# Nanobody variants against an HTH araC/xylS-type domain-containing protein

The target is an HTH araC/xylS-type domain-containing protein from unclassified Acidobacteriota.

Target sequence, possibly a single domain: MELLAMDQRIEKITLMIEENLHRELSLAWLAQAVNLSPSRMRHMFKTEVGITPTQYMQRLRMQRAKELLESTFLQVKEVRCRVGVNDDSHFVQEFKRAYGQTPLRYRTCYLEFMSEHEEFESDSHFRI

Starting nanobody, numbered sequentially along the chain: QVQLQESGGGLVQPGGSLRLSCAASGSISSILLMGWYRQVPGKERELVATIFSGGFTNFADSARGRFTISRGNAKNTVYLQMNNLKPEDTAVYYCWSLVLGSPPPFTWGQGTQVTVSS

Co-folded model of the target and the binder:
Amino acid sequence: MELLAMDQRIEKITLMIEENLHRELSLAWLAQAVNLSPSRMRHMFKTEVGITPTQYMQRLRMQRAKELLESTFLQVKEVRCRVGVNDDSHFVQEFKRAYGQTPLRYRTCYLEFMSEHEEFESDSHFRI
Amino acid sequence: QVQLQESGGGLVQPGGSLRLSCAASGSISSILLMGWYRQVPGKERELVATIFSGGFTNFADSARGRFTISRGNAKNTVYLQMNNLKPEDTAVYYCWSLVLGSPPPFTWGQGTQVTVSS
Repeated sequence: MELLAMDQRIEKITLMIEENLHRELSLAWLAQAVNLSPSRMRHMFKTEVGITPTQYMQRLRMQRAKELLESTFLQVKEVRCRVGVNDDSHFVQEFKRAYGQTPLRYRTCYLEFMSEHEEFESDSHFRI
Repeated sequence: QVQLQESGGGLVQPGGSLRLSCAASGSISSILLMGWYRQVPGKERELVATIFSGGFTNFADSARGRFTISRGNAKNTVYLQMNNLKPEDTAVYYCWSLVLGSPPPFTWGQGTQVTVSS
């Protein structure tokens, strides 16, 4: 009966980050929730996951922003706010770092791709 | 949900090489990163390497310089290339992933045994 499980404190930190992504999260608040100093929490998380809690939070924000750009018509500014990033310029730079394009360009290309894919699907069903 | 299947473990002599594979299936678009842990019987498990969906990699000090992690053409497979293997690399190697929106967010494979012995 081998149980493979991540440290429960790490699981709690990841869930707290996911549930509170739209807010400013302090490392002190996360550390307090798991009874560690901020320095010890950062070290433990890095050792077990391979990235810091801040890096995890940033990556998660960018992935959530990508999902919102794909699935909604929210303005880029509204997407930024929904994922908890306060600065427009920082948001654009981090999104470009993660996905190679600005948020607006990414959405435009994504919507064009989906339009072409949907058209091919319809054509395929029609021939059947 | 995500399922992980490892392969490529086995017995190898010191100085040899092995390539481990981890194939992910299911909701793979939600995977933020994949990687490898190893556990020597009687010791704490340790992180070996990770690779992000965007291609960035990270290594534990014990793996740096001898191991590489890469992603297959299909994007749902991750490889751990282990070179110049030593007896202290003997362990069960587990693929794992960090999956967004999946409580708990960590998913593990079954493990594959690597044994380095003459």

All structures and binding effects described here are predicted by computation, not measured.

1. The first variant swaps G to K at position 101, in the nanobody's CDR3, where glycine only grazes target E18. Predicted affinity is about the same, so the starting design remains the parent sequence, the one on which swaps are made. K101 forms a backbone hydrogen bond to E18, and binder L32 gains contact with target L60. No salt bridge appears, which may explain why the added charge brings no clear benefit.

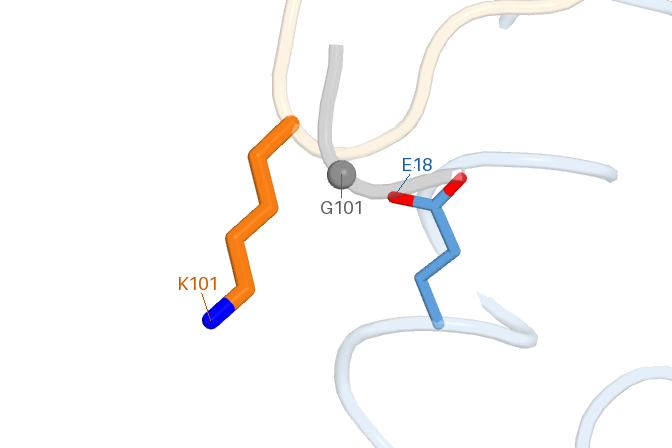
G to K at position 101 beside target E18, with the old side chain in gray, the new one in orange and target residues in blue. Each close-up shows one of several predicted models, with close polar atoms joined by dashes; the text follows the consensus of the predictions, so the two can differ.

2. The swap P to G at position 105 removes a CDR3 proline that lightly touches target T14. The modelled interface deteriorates sharply, and the nanobody cannot be placed reliably on the target. Proline restricts the backbone while glycine frees it, so the loop may lose a useful shape.

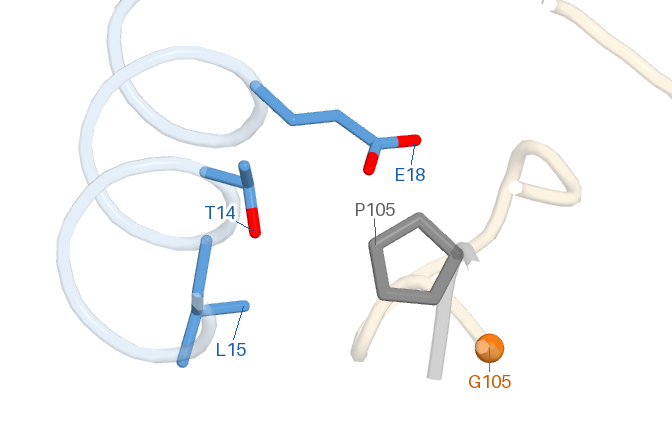
P to G at position 105, with target T14, L15 and E18.

3. The same proline, at the edge of target T14, gives way to a larger side chain in the swap P to L at position 105. This is predicted to impair binding. Leucine finds no lasting contact, although binder P104 now lies against target T14 and E18. Hydrophobic bulk seems a poor substitute for proline's backbone constraint.

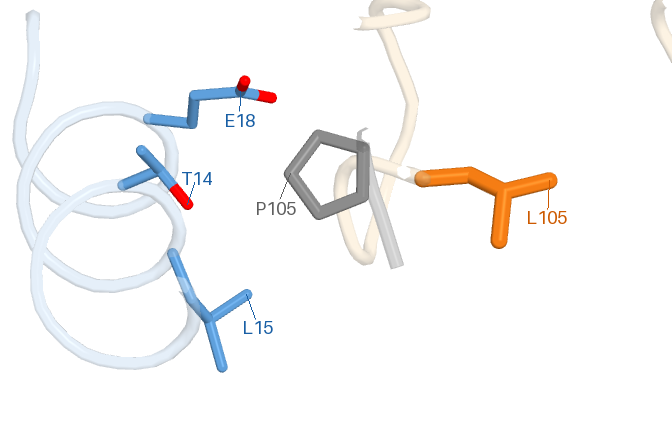
P to L at position 105, with target T14, L15 and E18.

4. In CDR1, L to K at position 33 replaces a leucine in marginal contact with target V49 and I51. The variant is far inferior by the score and has no dependable binding pose. A likely cause is the cost of putting a charge beside these nonpolar residues.

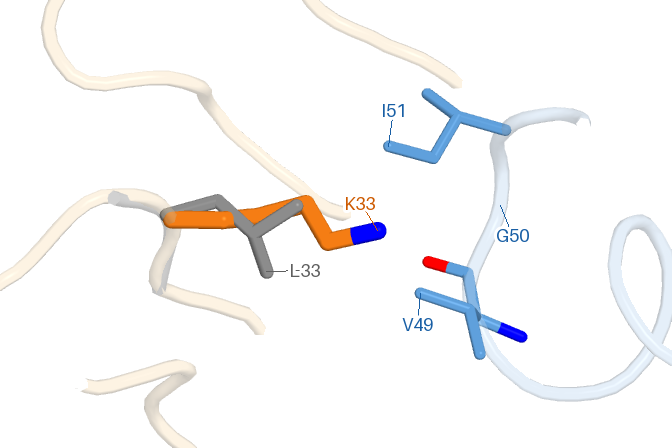
L to K at position 33, overlaid on the parent's pose, with target V49, G50 and I51.

5. Next comes L to F at position 32, a CDR1 site that rests against target Y56 and R59. The modelled interface improves, and this variant becomes the parent sequence. F32 keeps those partners and also reaches target L60. The broader ring probably covers more of this helix face.

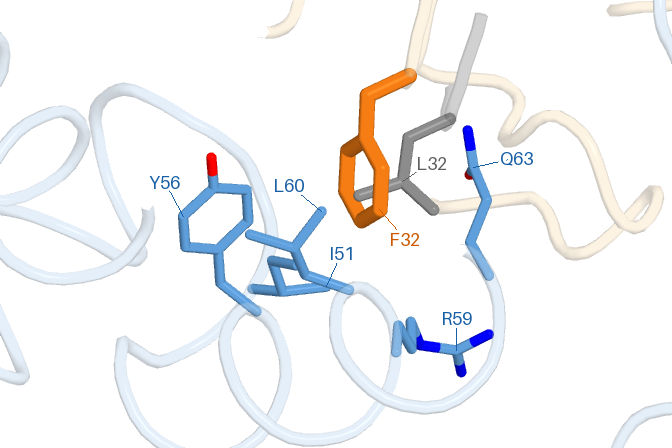
L to F at position 32, with target I51, Y56, R59, L60 and Q63.

6. The swap F to Y at position 106 adds a hydroxyl to a CDR3 ring nestled among target M6, I10, E11 and T14. Predicted affinity is much lower, and no convincing pose emerges. This partly nonpolar site may offer the hydroxyl neither room nor a well-placed hydrogen-bond partner.

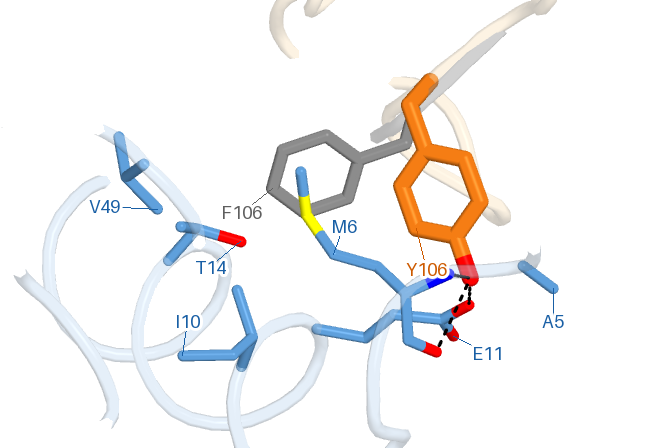
F to Y at position 106, with target A5, M6, I10, E11, T14 and V49.

7. This variant carries L to D at position 100, where the CDR3 leucine lies against target E18 and L60. The swap is predicted to destabilize the complex severely. D100 forms a salt bridge with target R64 but also sits near the negative charge of E18. Repulsion and the loss of nonpolar packing probably outweigh the new ion pair.

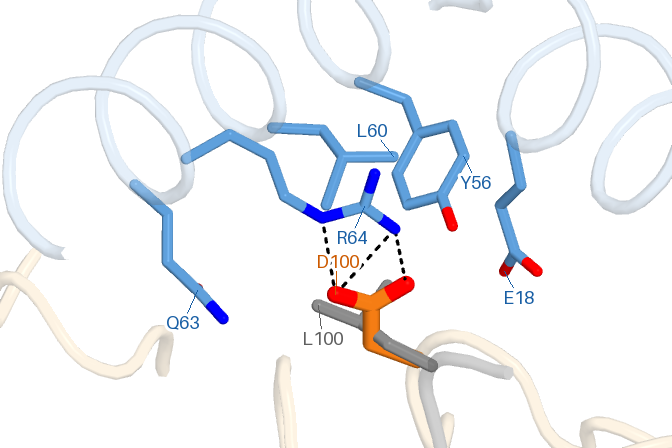
L to D at position 100, with target E18, Y56, L60, Q63 and R64.

8. The swap P to G at position 105 returns, now in the parent sequence carrying F32, where the proline contacts target E11 and L15. Predicted affinity is lower. Glycine holds no steady contact, and binder F106 loses target I10, while binder P104 picks up target E18. This suggests that the proline both packs against the target and helps position the neighbouring ring.

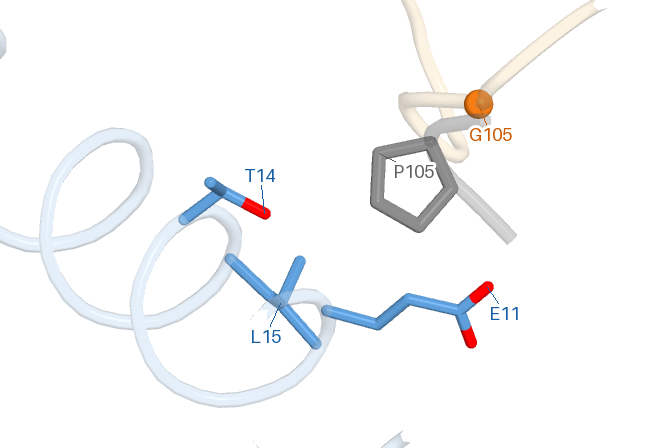
P to G at position 105, with target E11, T14 and L15.

9. In CDR2, F to L at position 56 replaces a ring that leans on target R59. The score is essentially unchanged, and the parent sequence keeps F56. Leucine still touches R59. Elsewhere, binder Y37 gains packing against target E48, while binder N58 loses its hydrogen bond to the backbone of target G50. An aromatic ring appears dispensable here.

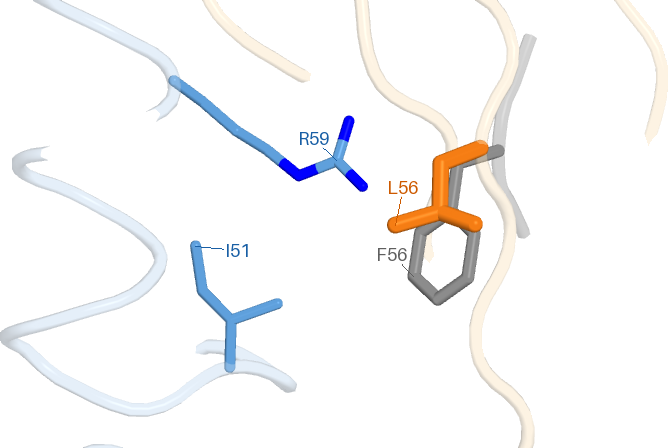
F to L at position 56, with target I51 and R59.

10. The swap F to R at position 32 exchanges the CDR1 ring that covers target Y56, R59 and L60. The modelled interface deteriorates. Arginine keeps L60 and reaches target Q63 but gives up Y56 and R59, although binder L33 now touches Y56. A flexible, positive side chain probably suits this patch less well than a hydrophobic one, especially near the positive R59.

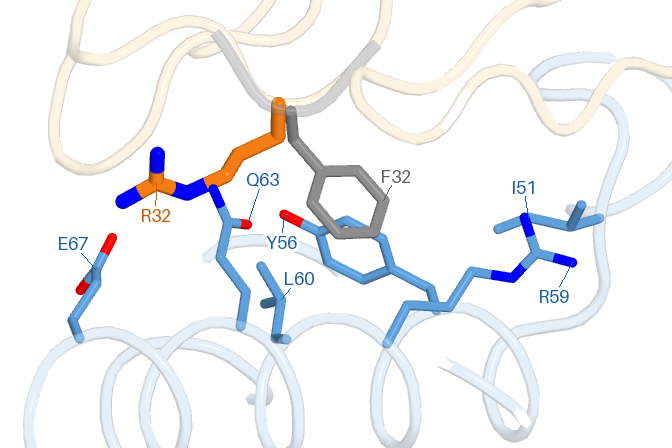
F to R at position 32, with target I51, Y56, R59, L60, Q63 and E67.

11. With L to F at position 100, a ring takes the place of the CDR3 leucine that contacts target E18 and L60. The result is inferior by the score. Phenylalanine touches the same residues, so the contacts do not explain the decline. Its larger, flatter shape may simply fit less comfortably.

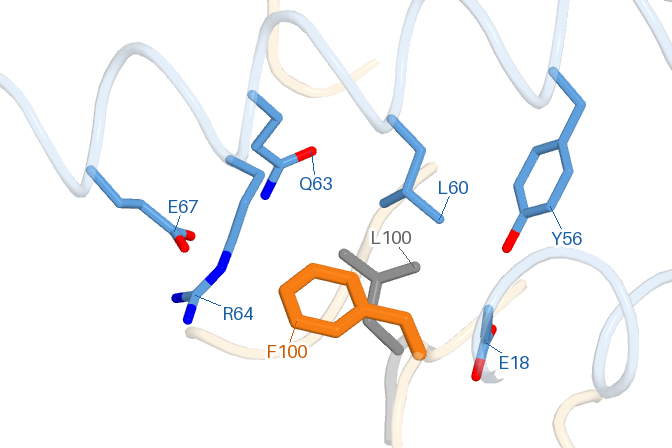
L to F at position 100, with target E18, Y56, L60, Q63, R64 and E67.

12. Also in CDR3, L to M at position 98 alters a residue that sits against target Y56. The swap is predicted to impair binding. Methionine retains Y56 and adds target T14 and V49. Binder F32 also reaches target Q63, and binder R45 and W108 form hydrogen bonds to the backbones of target L3 and L4, respectively. These gains do not account for the outcome, though ordering a more flexible side chain could carry a cost.

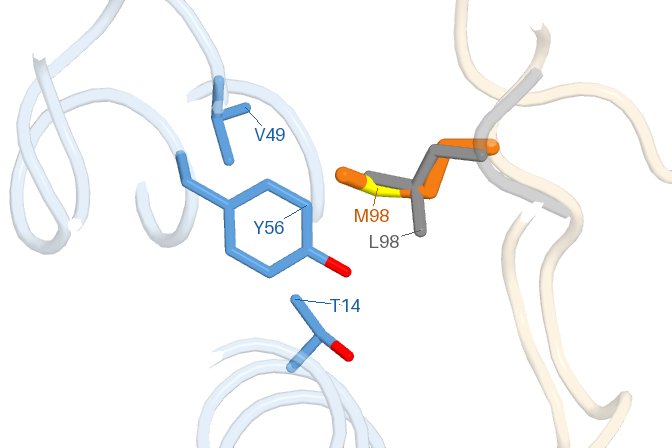
L to M at position 98, with target T14, V49 and Y56.

13. The swap I to F at position 31 enlarges a CDR1 residue that just brushes target Q63. Predicted affinity is lower than for the parent sequence. The ring finds no consistent partner, though binder F32 gains contact with Q63 and binder W108 with target A5. The cause is unclear, but the extra bulk may disturb the loop.

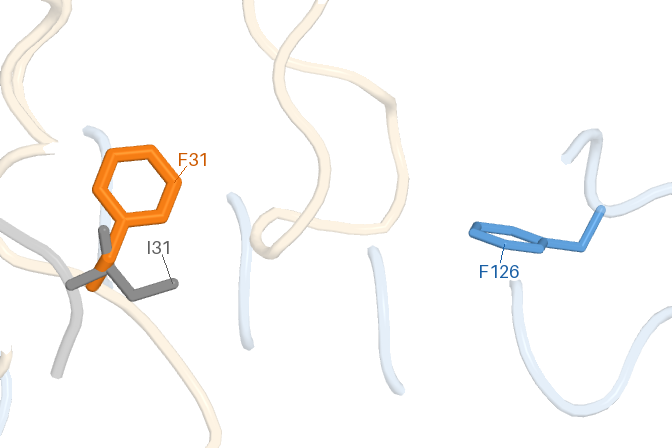
I to F at position 31, with target F126.

14. In CDR2, F to L at position 52 trims a side chain that lies against target I51 and R59. This variant is superior by the score and becomes the parent sequence. Leucine keeps the same partners. Binder W108 gains a hydrogen bond to the backbone of target L4, while binder S53 loses one to target Q63. That trade gives no clear explanation, but the smaller residue may let the nanobody settle more favorably.

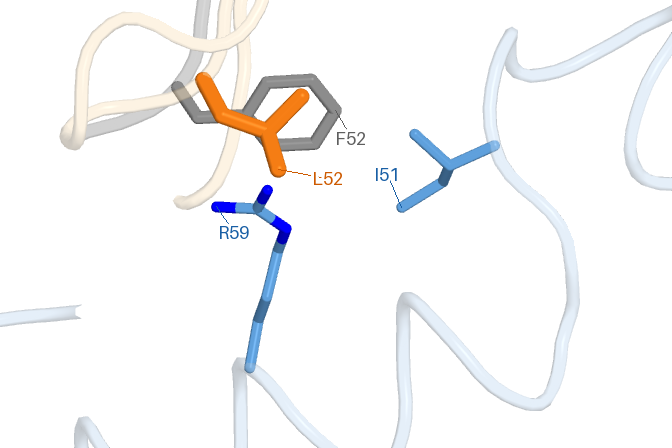
F to L at position 52, with target I51 and R59.

15. The swap L to I at position 98 moves the branch point of the CDR3 side chain touching target Y56. It is predicted to destabilize the complex. Isoleucine still meets Y56, binder Y37 gains contact with target M6, and binder S53 recovers its hydrogen bond to target Q63, so no lost contact explains the result. Taken together with the methionine variant, this hints that leucine's particular shape matters.

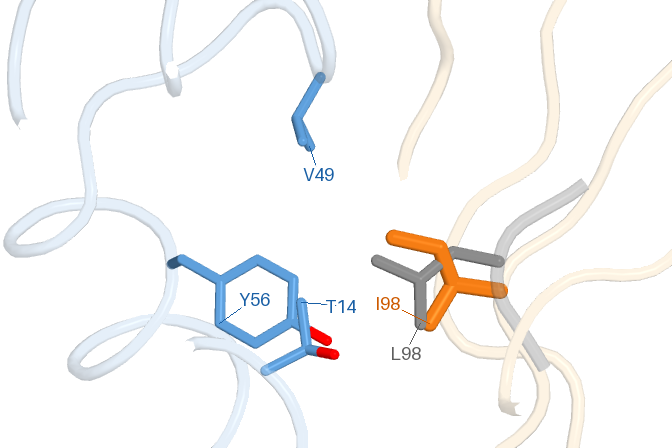
L to I at position 98, with target T14, V49 and Y56.

16. With L to K at position 100, a positive side chain replaces the CDR3 leucine beside target E18 and L60. Predicted affinity is far lower, and the nanobody's placement becomes uncertain. Since aspartate also fares badly here, the site probably depends more on well-fitted nonpolar packing than on charge pairing.

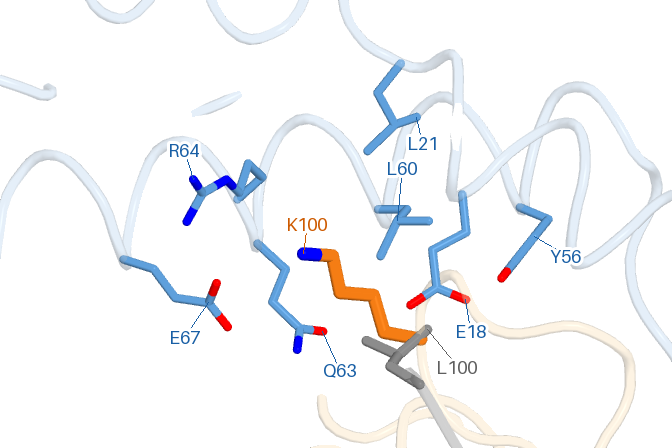
L to K at position 100, overlaid on the parent's pose, with target residues including E18, L60, R64 and E67.

The best design overall is variant 14, which carries L to F at position 32 and F to L at position 52. By the score, it is far superior to the starting nanobody, and its interface is predicted with confidence.

Final sequence: QVQLQESGGGLVQPGGSLRLSCAASGSISSIFLMGWYRQVPGKERELVATILSGGFTNFADSARGRFTISRGNAKNTVYLQMNNLKPEDTAVYYCWSLVLGSPPPFTWGQGTQVTVSS

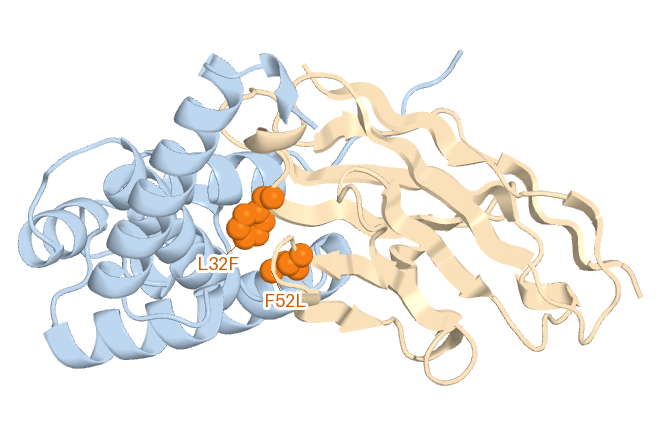
The whole final complex, with the target in pale blue, the nanobody in pale orange and its changed side chains, F32 and L52, as orange spheres.

Against this target, the predictions favor hydrophobic side chains sized to each site. On the target helix bearing Y56, R59 and L60, binder position 32 does better with phenylalanine than with leucine or arginine. Beside target I51 and R59, binder position 52 favors leucine over phenylalanine, while position 56 accepts either. In CDR3, the preferred residues are L98 against target Y56, L100 against target E18 and L60, a rigid P105 beside target E11 and L15, and F106 among target M6, I10, E11 and T14.

Other binder residues support the modelled interface, though no swap tests them. Y94, W96 and W108 together cover target L4, M6 and V49, Y37 and R45 make polar contacts with target E48, and N58 hydrogen-bonds to the backbone of target G50.

The predictions argue against lysine at binder position 33, charge of either sign at 100, glycine at 105 and a hydroxyl on the ring at 106. They also disfavor phenylalanine at 31 or 100, leucine at 105, and methionine or isoleucine at 98. An extra contact or salt bridge is not in itself a sign of higher predicted affinity.